Mutating a minibinder against a MarR-type helix-turn-helix protein

The target is an HTH marR-type domain-containing protein from Actinomycetes.

Target sequence: MATSRDLPQDRLAIGQLLVRLLREFRDDLAAPRTAAGYGDIREPHFQIFGNIRMGGVRLTELAERAQLSLAATSGLVNDLAAMGYVTRRPDPVDGRAKLIELTERGRGLMAVAGDRVADMERRWSELVGRKDFAQMTLTMQRLLDELNPKDSRG

Starting binder sequence: MSEEDKKLIKRRANGVAQFLAENVDKSKEEIVKGLSKEYGIDEDFLRENLSIMIMPLQNPNGLEQVEDLMEMELEEARQ

The structures and binding effects described here come from prediction rather than experiment, so they are at best informed estimates.

The first mutant puts alanine in place of Ile52 and phenylalanine in place of Gln58, both in the binder's third helix. The pair is predicted to be severely damaging. In the starting design, which serves as the template, Ile52 rests on the target's Met110 and Ala111, and Gln58 on its Val117. Alanine may leave a gap, or the ring may crowd the target, but the mutant cannot be placed reliably and the two effects cannot be separated.

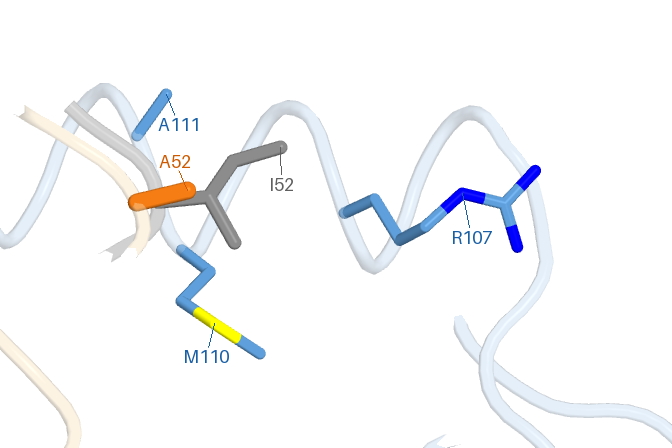
Alanine in place of binder Ile52 near target Arg107, Met110 and Ala111, with the old side chain gray, the new one orange and target residues blue. Each close-up shows one of several predicted models, with close polar atoms joined by dashes; some don't hold up in repeat predictions, and the text doesn't count them.

Tryptophan in place of Glu64, in the binder's fourth helix, is predicted to do great damage. The glutamate lies against the target's Arg53 and forms a salt bridge with its Arg65. Tryptophan removes the charge and adds a large, rigid ring system. The mutant has no dependable bound structure to show which change matters.

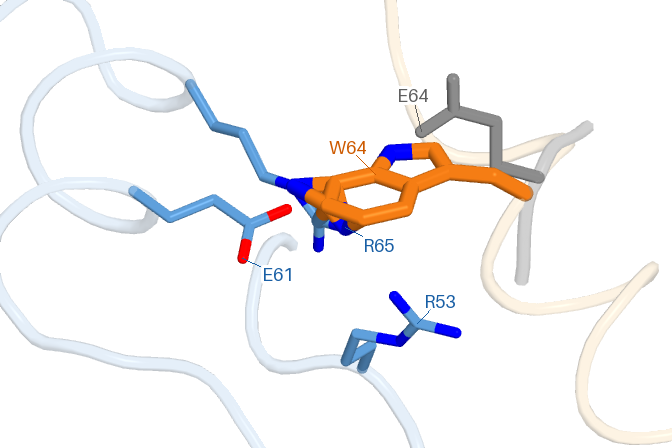
Tryptophan in place of binder Glu64, with target Arg53, Glu61 and Arg65.

Isoleucine in place of Val24, in a loop, is combined with phenylalanine in place of Gln65, in the fourth helix. The prediction is highly advantageous. Residue 24 keeps its contact with target Glu121 and trades Phe133 for Ala118. Phe65 gives up the glutamine's hydrogen bonds to the backbone of target Gly50 and Asn51, stays against Arg53 and Met54, and reaches Leu102 and Met110. Covering these nonpolar side chains plausibly outweighs the lost bonds, although either mutation could contribute. This mutant becomes the template.

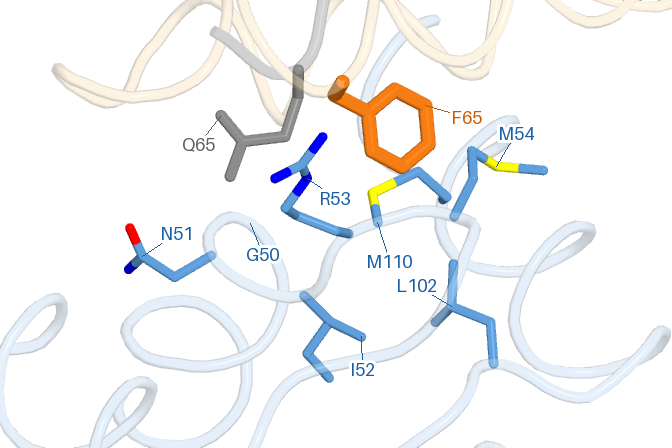
Phenylalanine in place of binder Gln65, with target residues Gly50 to Met54, Leu102 and Met110.

With phenylalanine in place of loop residue Asn59 and asparagine in place of Phe65, the binder is predicted to tolerate the changes, faring about as before. Phe59 adds target Gln47 to the existing contact with Gly50. Asn65 abandons the old ring's packing and instead hydrogen bonds to the target's Arg65 and Ile52 backbone. A gain at one site may be cancelling a loss at the other. The template is unchanged.

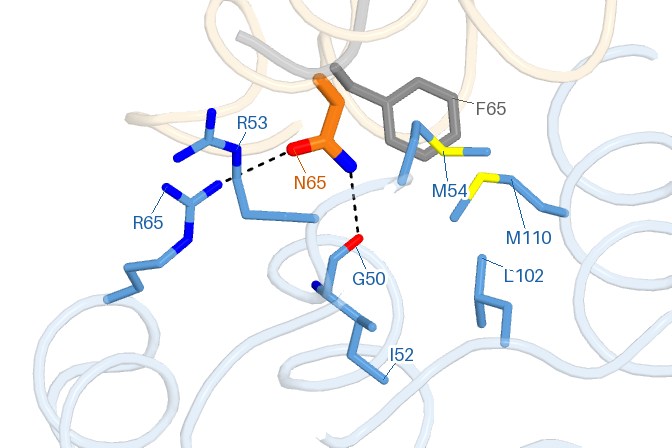
Asparagine in place of binder Phe65, with target Ile52, Met54, Arg65, Leu102 and Met110.

Phenylalanine in place of Asn59, on its own, is predicted to be advantageous. Where asparagine meets only the target's Gly50, the ring also covers Phe46 and Gln47, and the nearby binder residue Asn61 gains hydrogen bonds to target Asn51 and Arg65. Glycine has no side chain, which probably leaves room for a ring to lie against this helix. The result also implies that Asn65 was a cost in the previous mutant. Phe59 joins the template.

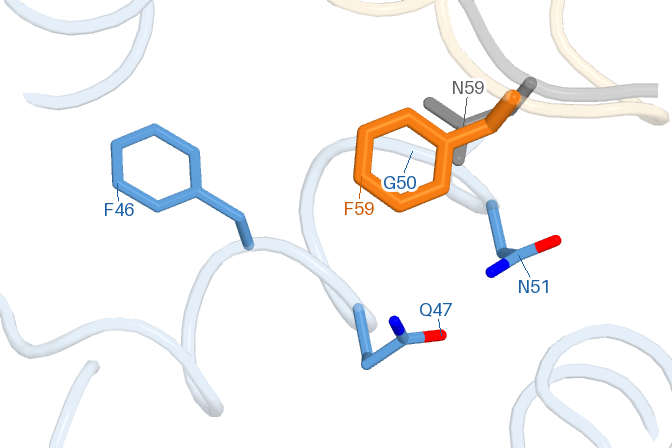
Phenylalanine in place of binder Asn59, with target Phe46, Gln47, Gly50 and Asn51.

Glutamine in place of Ile24, together with methionine in place of Asp68 in the fourth helix, is predicted to be very damaging, and no trustworthy complex emerges. In the template, Ile24 touches target Ala118 and Glu121, while Asp68 makes a salt bridge with target Arg53 and a hydrogen bond to the Met54 backbone. Methionine can replace neither of the aspartate's bonds, though the polar glutamine may also be at fault.

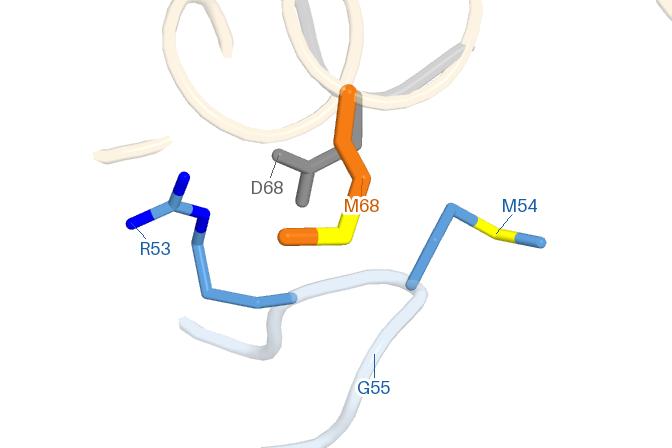
Methionine in place of binder Asp68, laid onto the template's pose, with target Arg53, Met54 and Gly55.

Restoring glutamine in place of Phe65 is predicted to be damaging. The amide hydrogen bonds to the backbone of target Gly50 and Ile52, but the ring's packing against Met54, Leu102 and Met110 disappears. In this template, covering that hydrophobic patch seems to be worth more than the polar bonds, so Phe65 stays.

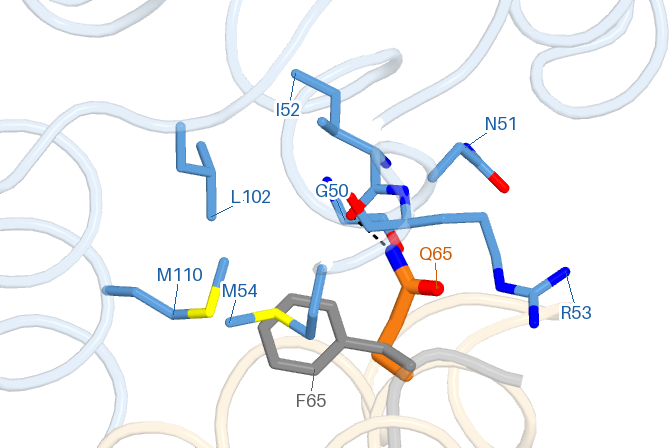
Glutamine in place of binder Phe65, with target residues Gly50 to Met54, Leu102 and Met110.

The next mutant has leucine in place of Ile24 and methionine in place of Asp68. Severe damage is predicted, again without a reliable bound structure. Leucine preserves the size and nonpolar character of the residue beside target Ala118 and Glu121. Suspicion therefore falls on the mutation shared with the earlier pair, which removes Asp68's bonds to target Arg53 and Met54, although it is not tested alone.

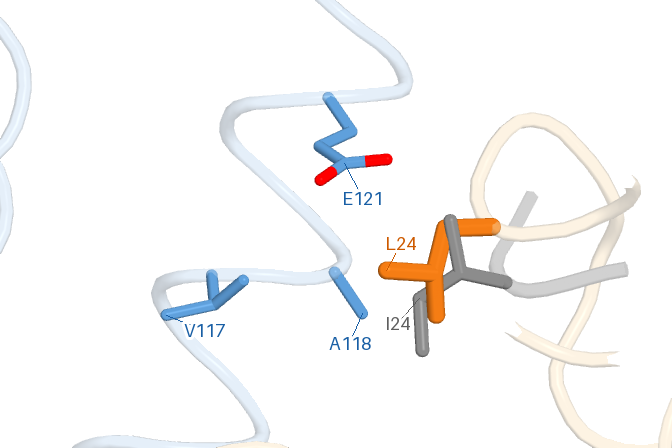
Leucine in place of binder Ile24, with target Val117, Ala118 and Glu121.

Tyrosine in place of Phe59 and aspartate in place of Asn61, in the same loop, are predicted to be tolerated. Tyrosine still covers target Gln47 and Gly50, though not Phe46. Asp61 loses the asparagine's hydrogen bonds and only grazes target Arg65, suggesting that those bonds are dispensable. With no net gain, neither mutation is kept.

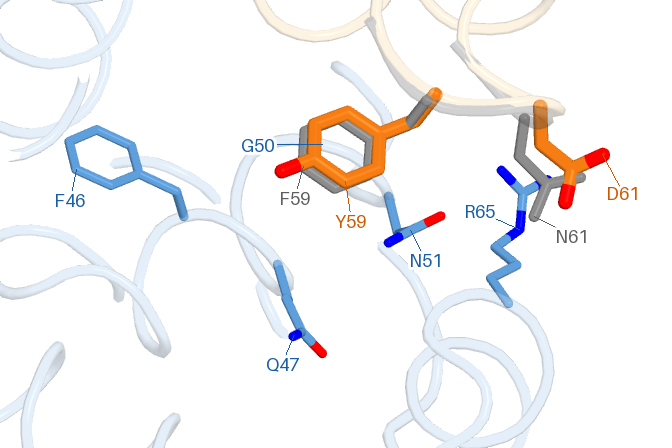
Tyrosine in place of binder Phe59 and aspartate in place of Asn61, with target Phe46, Gln47, Gly50, Asn51 and Arg65.

A return to valine in place of Ile24 is also predicted to be tolerated, making little difference. The smaller side chain stays on target Glu121 and exchanges Ala118 for Phe133. This suggests that the large gain from introducing Ile24 and Phe65 together came mainly from the phenylalanine. The template retains Ile24.

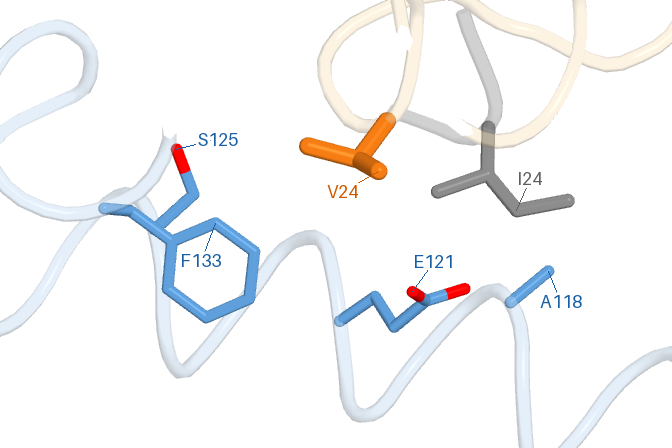
Valine in place of binder Ile24, with target Ala118, Glu121, Ser125 and Phe133.

For tyrosine in place of both Phe59 and Glu64, the prediction is strongly damaging. Tyr59 keeps the ring's contacts with target Phe46, Gln47 and Gly50. Tyr64 lies against target Arg53 and Arg65 but cannot form the glutamate's salt bridges with them. Since Tyr59 was tolerated in another pairing and tryptophan at 64 was damaging alone, the aromatic residue at 64 is the likelier cause.

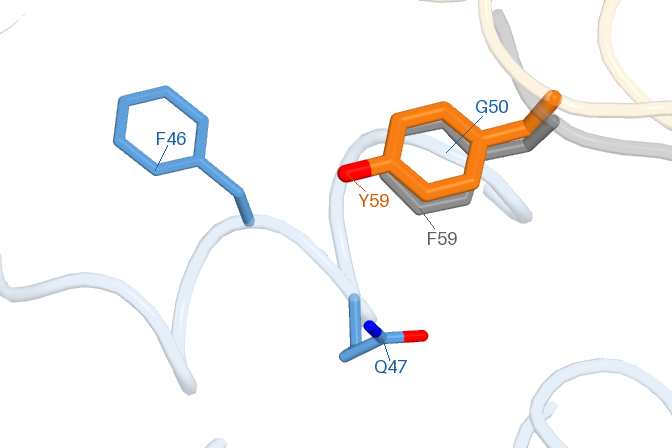
Tyrosine in place of binder Phe59, with target Phe46, Gln47 and Gly50.

Proline in place of Ile24 and glutamate in place of Asp25 leave predicted binding about level, so the pair is tolerated but not adopted. Proline still touches target Glu121. Residue 25 loses a hydrogen bond from its backbone to target Arg122 and settles against Arg130. This loop appears to accept several arrangements.

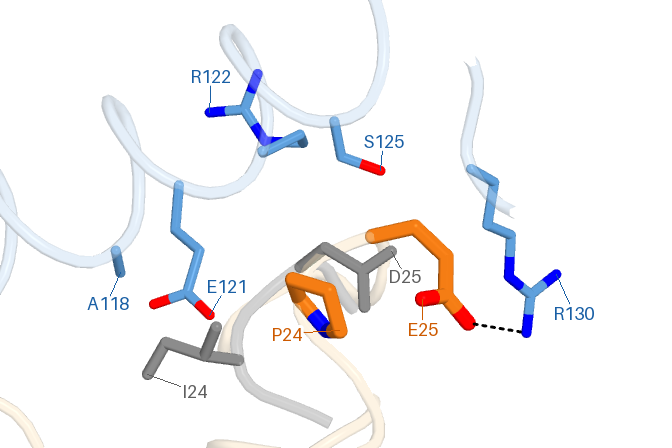
Proline in place of binder Ile24 and glutamate in place of Asp25, with target Ala118, Glu121, Arg122 and Arg130.

Leucine in place of Pro56, in the third helix, is paired with glutamine in place of Phe65. The combination is predicted to be advantageous. Proline touches only target Met110, whereas leucine spans Met54 and Met110. Gln65 hydrogen bonds to the backbone of target Phe49 and Ile52, and the binder's Phe59 now reaches target Phe49 and Met110. Because Gln65 alone was damaging, the benefit depends on Leu56. Leucine probably takes over the methionines that Phe65 covered, leaving glutamine free to satisfy the backbone, and it may also suit the helix better than proline. Both mutations enter the template.

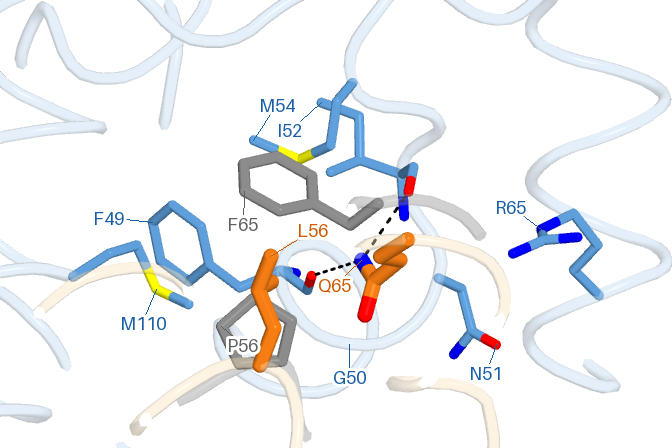
Leucine in place of binder Pro56 and glutamine in place of Phe65, with target Phe49, Ile52, Met54 and Met110.

Threonine in place of Phe59 with tyrosine in place of Glu64 is predicted to be highly damaging. The small threonine keeps only target Gly50, losing Phe46, Phe49 and Met110. Tyr64 gives up the salt bridges to target Arg53 and Arg65 and finds no lasting contact. Either loss could contribute.

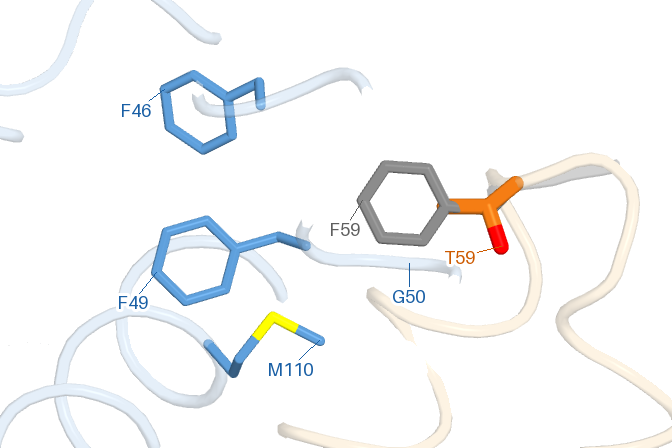
Threonine in place of binder Phe59, with target Phe46, Phe49, Gly50 and Met110.

Phenylalanine in place of Met55, in the third helix, and leucine in place of Glu64 are predicted to be tolerated, with no clear gain. Phe55 keeps target Phe46, Met110 and Ala113 and swaps Leu29 for Phe49, while the binder's Phe59 loses Phe49 and Met110, as though the rings compete. Leu64 only brushes target Arg65. Unless Phe55 is compensating, the salt bridges are not essential, and the earlier damage at 64 may owe more to aromatic bulk than to lost charge. The template stands.

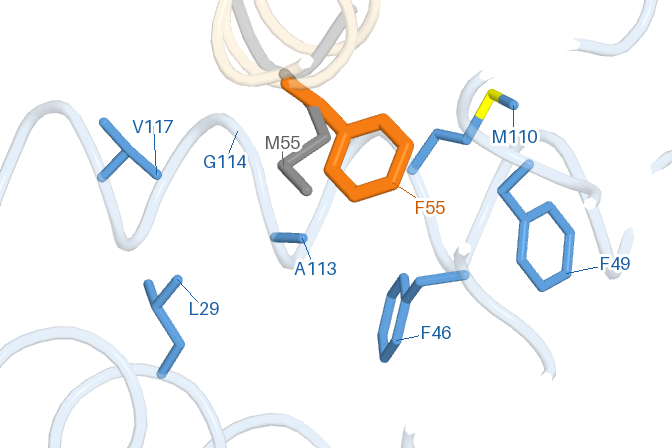
Phenylalanine in place of binder Met55, with target Leu29, Phe46, Phe49, Met110 and Ala113.

Lysine in place of Asn49 and glutamate in place of Leu56, both in the third helix, are predicted to be damaging. Lysine loses the hydrogen bond to target Arg107, whose positive charge it shares. Glutamate still touches target Met110 but leaves Met54, and its charge is probably ill suited to this nonpolar patch. Their separate effects are unknown, and neither is kept.

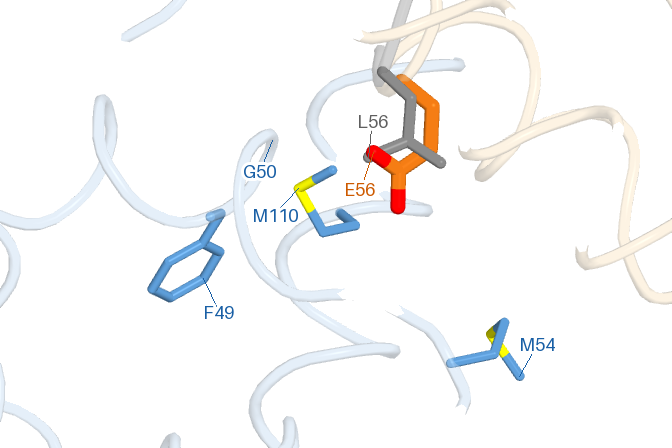
Glutamate in place of binder Leu56, with target Phe49, Gly50, Met54 and Met110.

The best design overall is the template carrying Ile24, Leu56 and Phe59, with position 65 back at its original glutamine. It is predicted to bind far better than the starting design, through a confidently modelled interface.

Final binder sequence: MSEEDKKLIKRRANGVAQFLAENIDKSKEEIVKGLSKEYGIDEDFLRENLSIMIMLLQFPNGLEQVEDLMEMELEEARQ

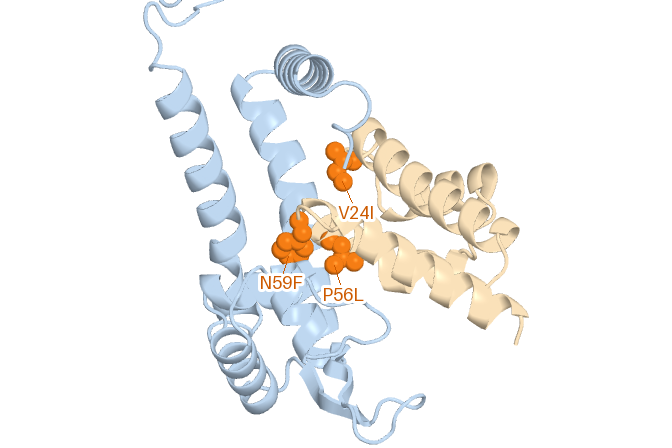
The final complex, with the target pale blue, the binder pale orange and side chains that differ from the start as orange spheres.

The predictions favor a binder that covers the target's hydrophobic surface around Phe46, Phe49, Met54 and Met110. Binder Ile52 and Met55 form part of this cover, and an aromatic ring at 59 extends it over target Gly50. A nonpolar side chain should reach both methionines, either phenylalanine at 65 or leucine at 56, the latter doing best here with Gln65 bonded to the target's backbone. Beside this core, the predictions favor keeping Asp68 against target Arg53 and Met54, and Glu64 near Arg53 and Arg65, although leucine at 64 is tolerated in one pairing. Binder position 24 accepts valine, isoleucine or proline, and the hydrogen bonds of Asn61 seem optional.

The clearest thing to avoid is a large aromatic residue at binder position 64. Evidence from paired mutations also cautions against removing Asp68, shrinking Ile52 or Phe59, placing a ring at 58, and introducing a positive charge at 49 or a negative one at 56.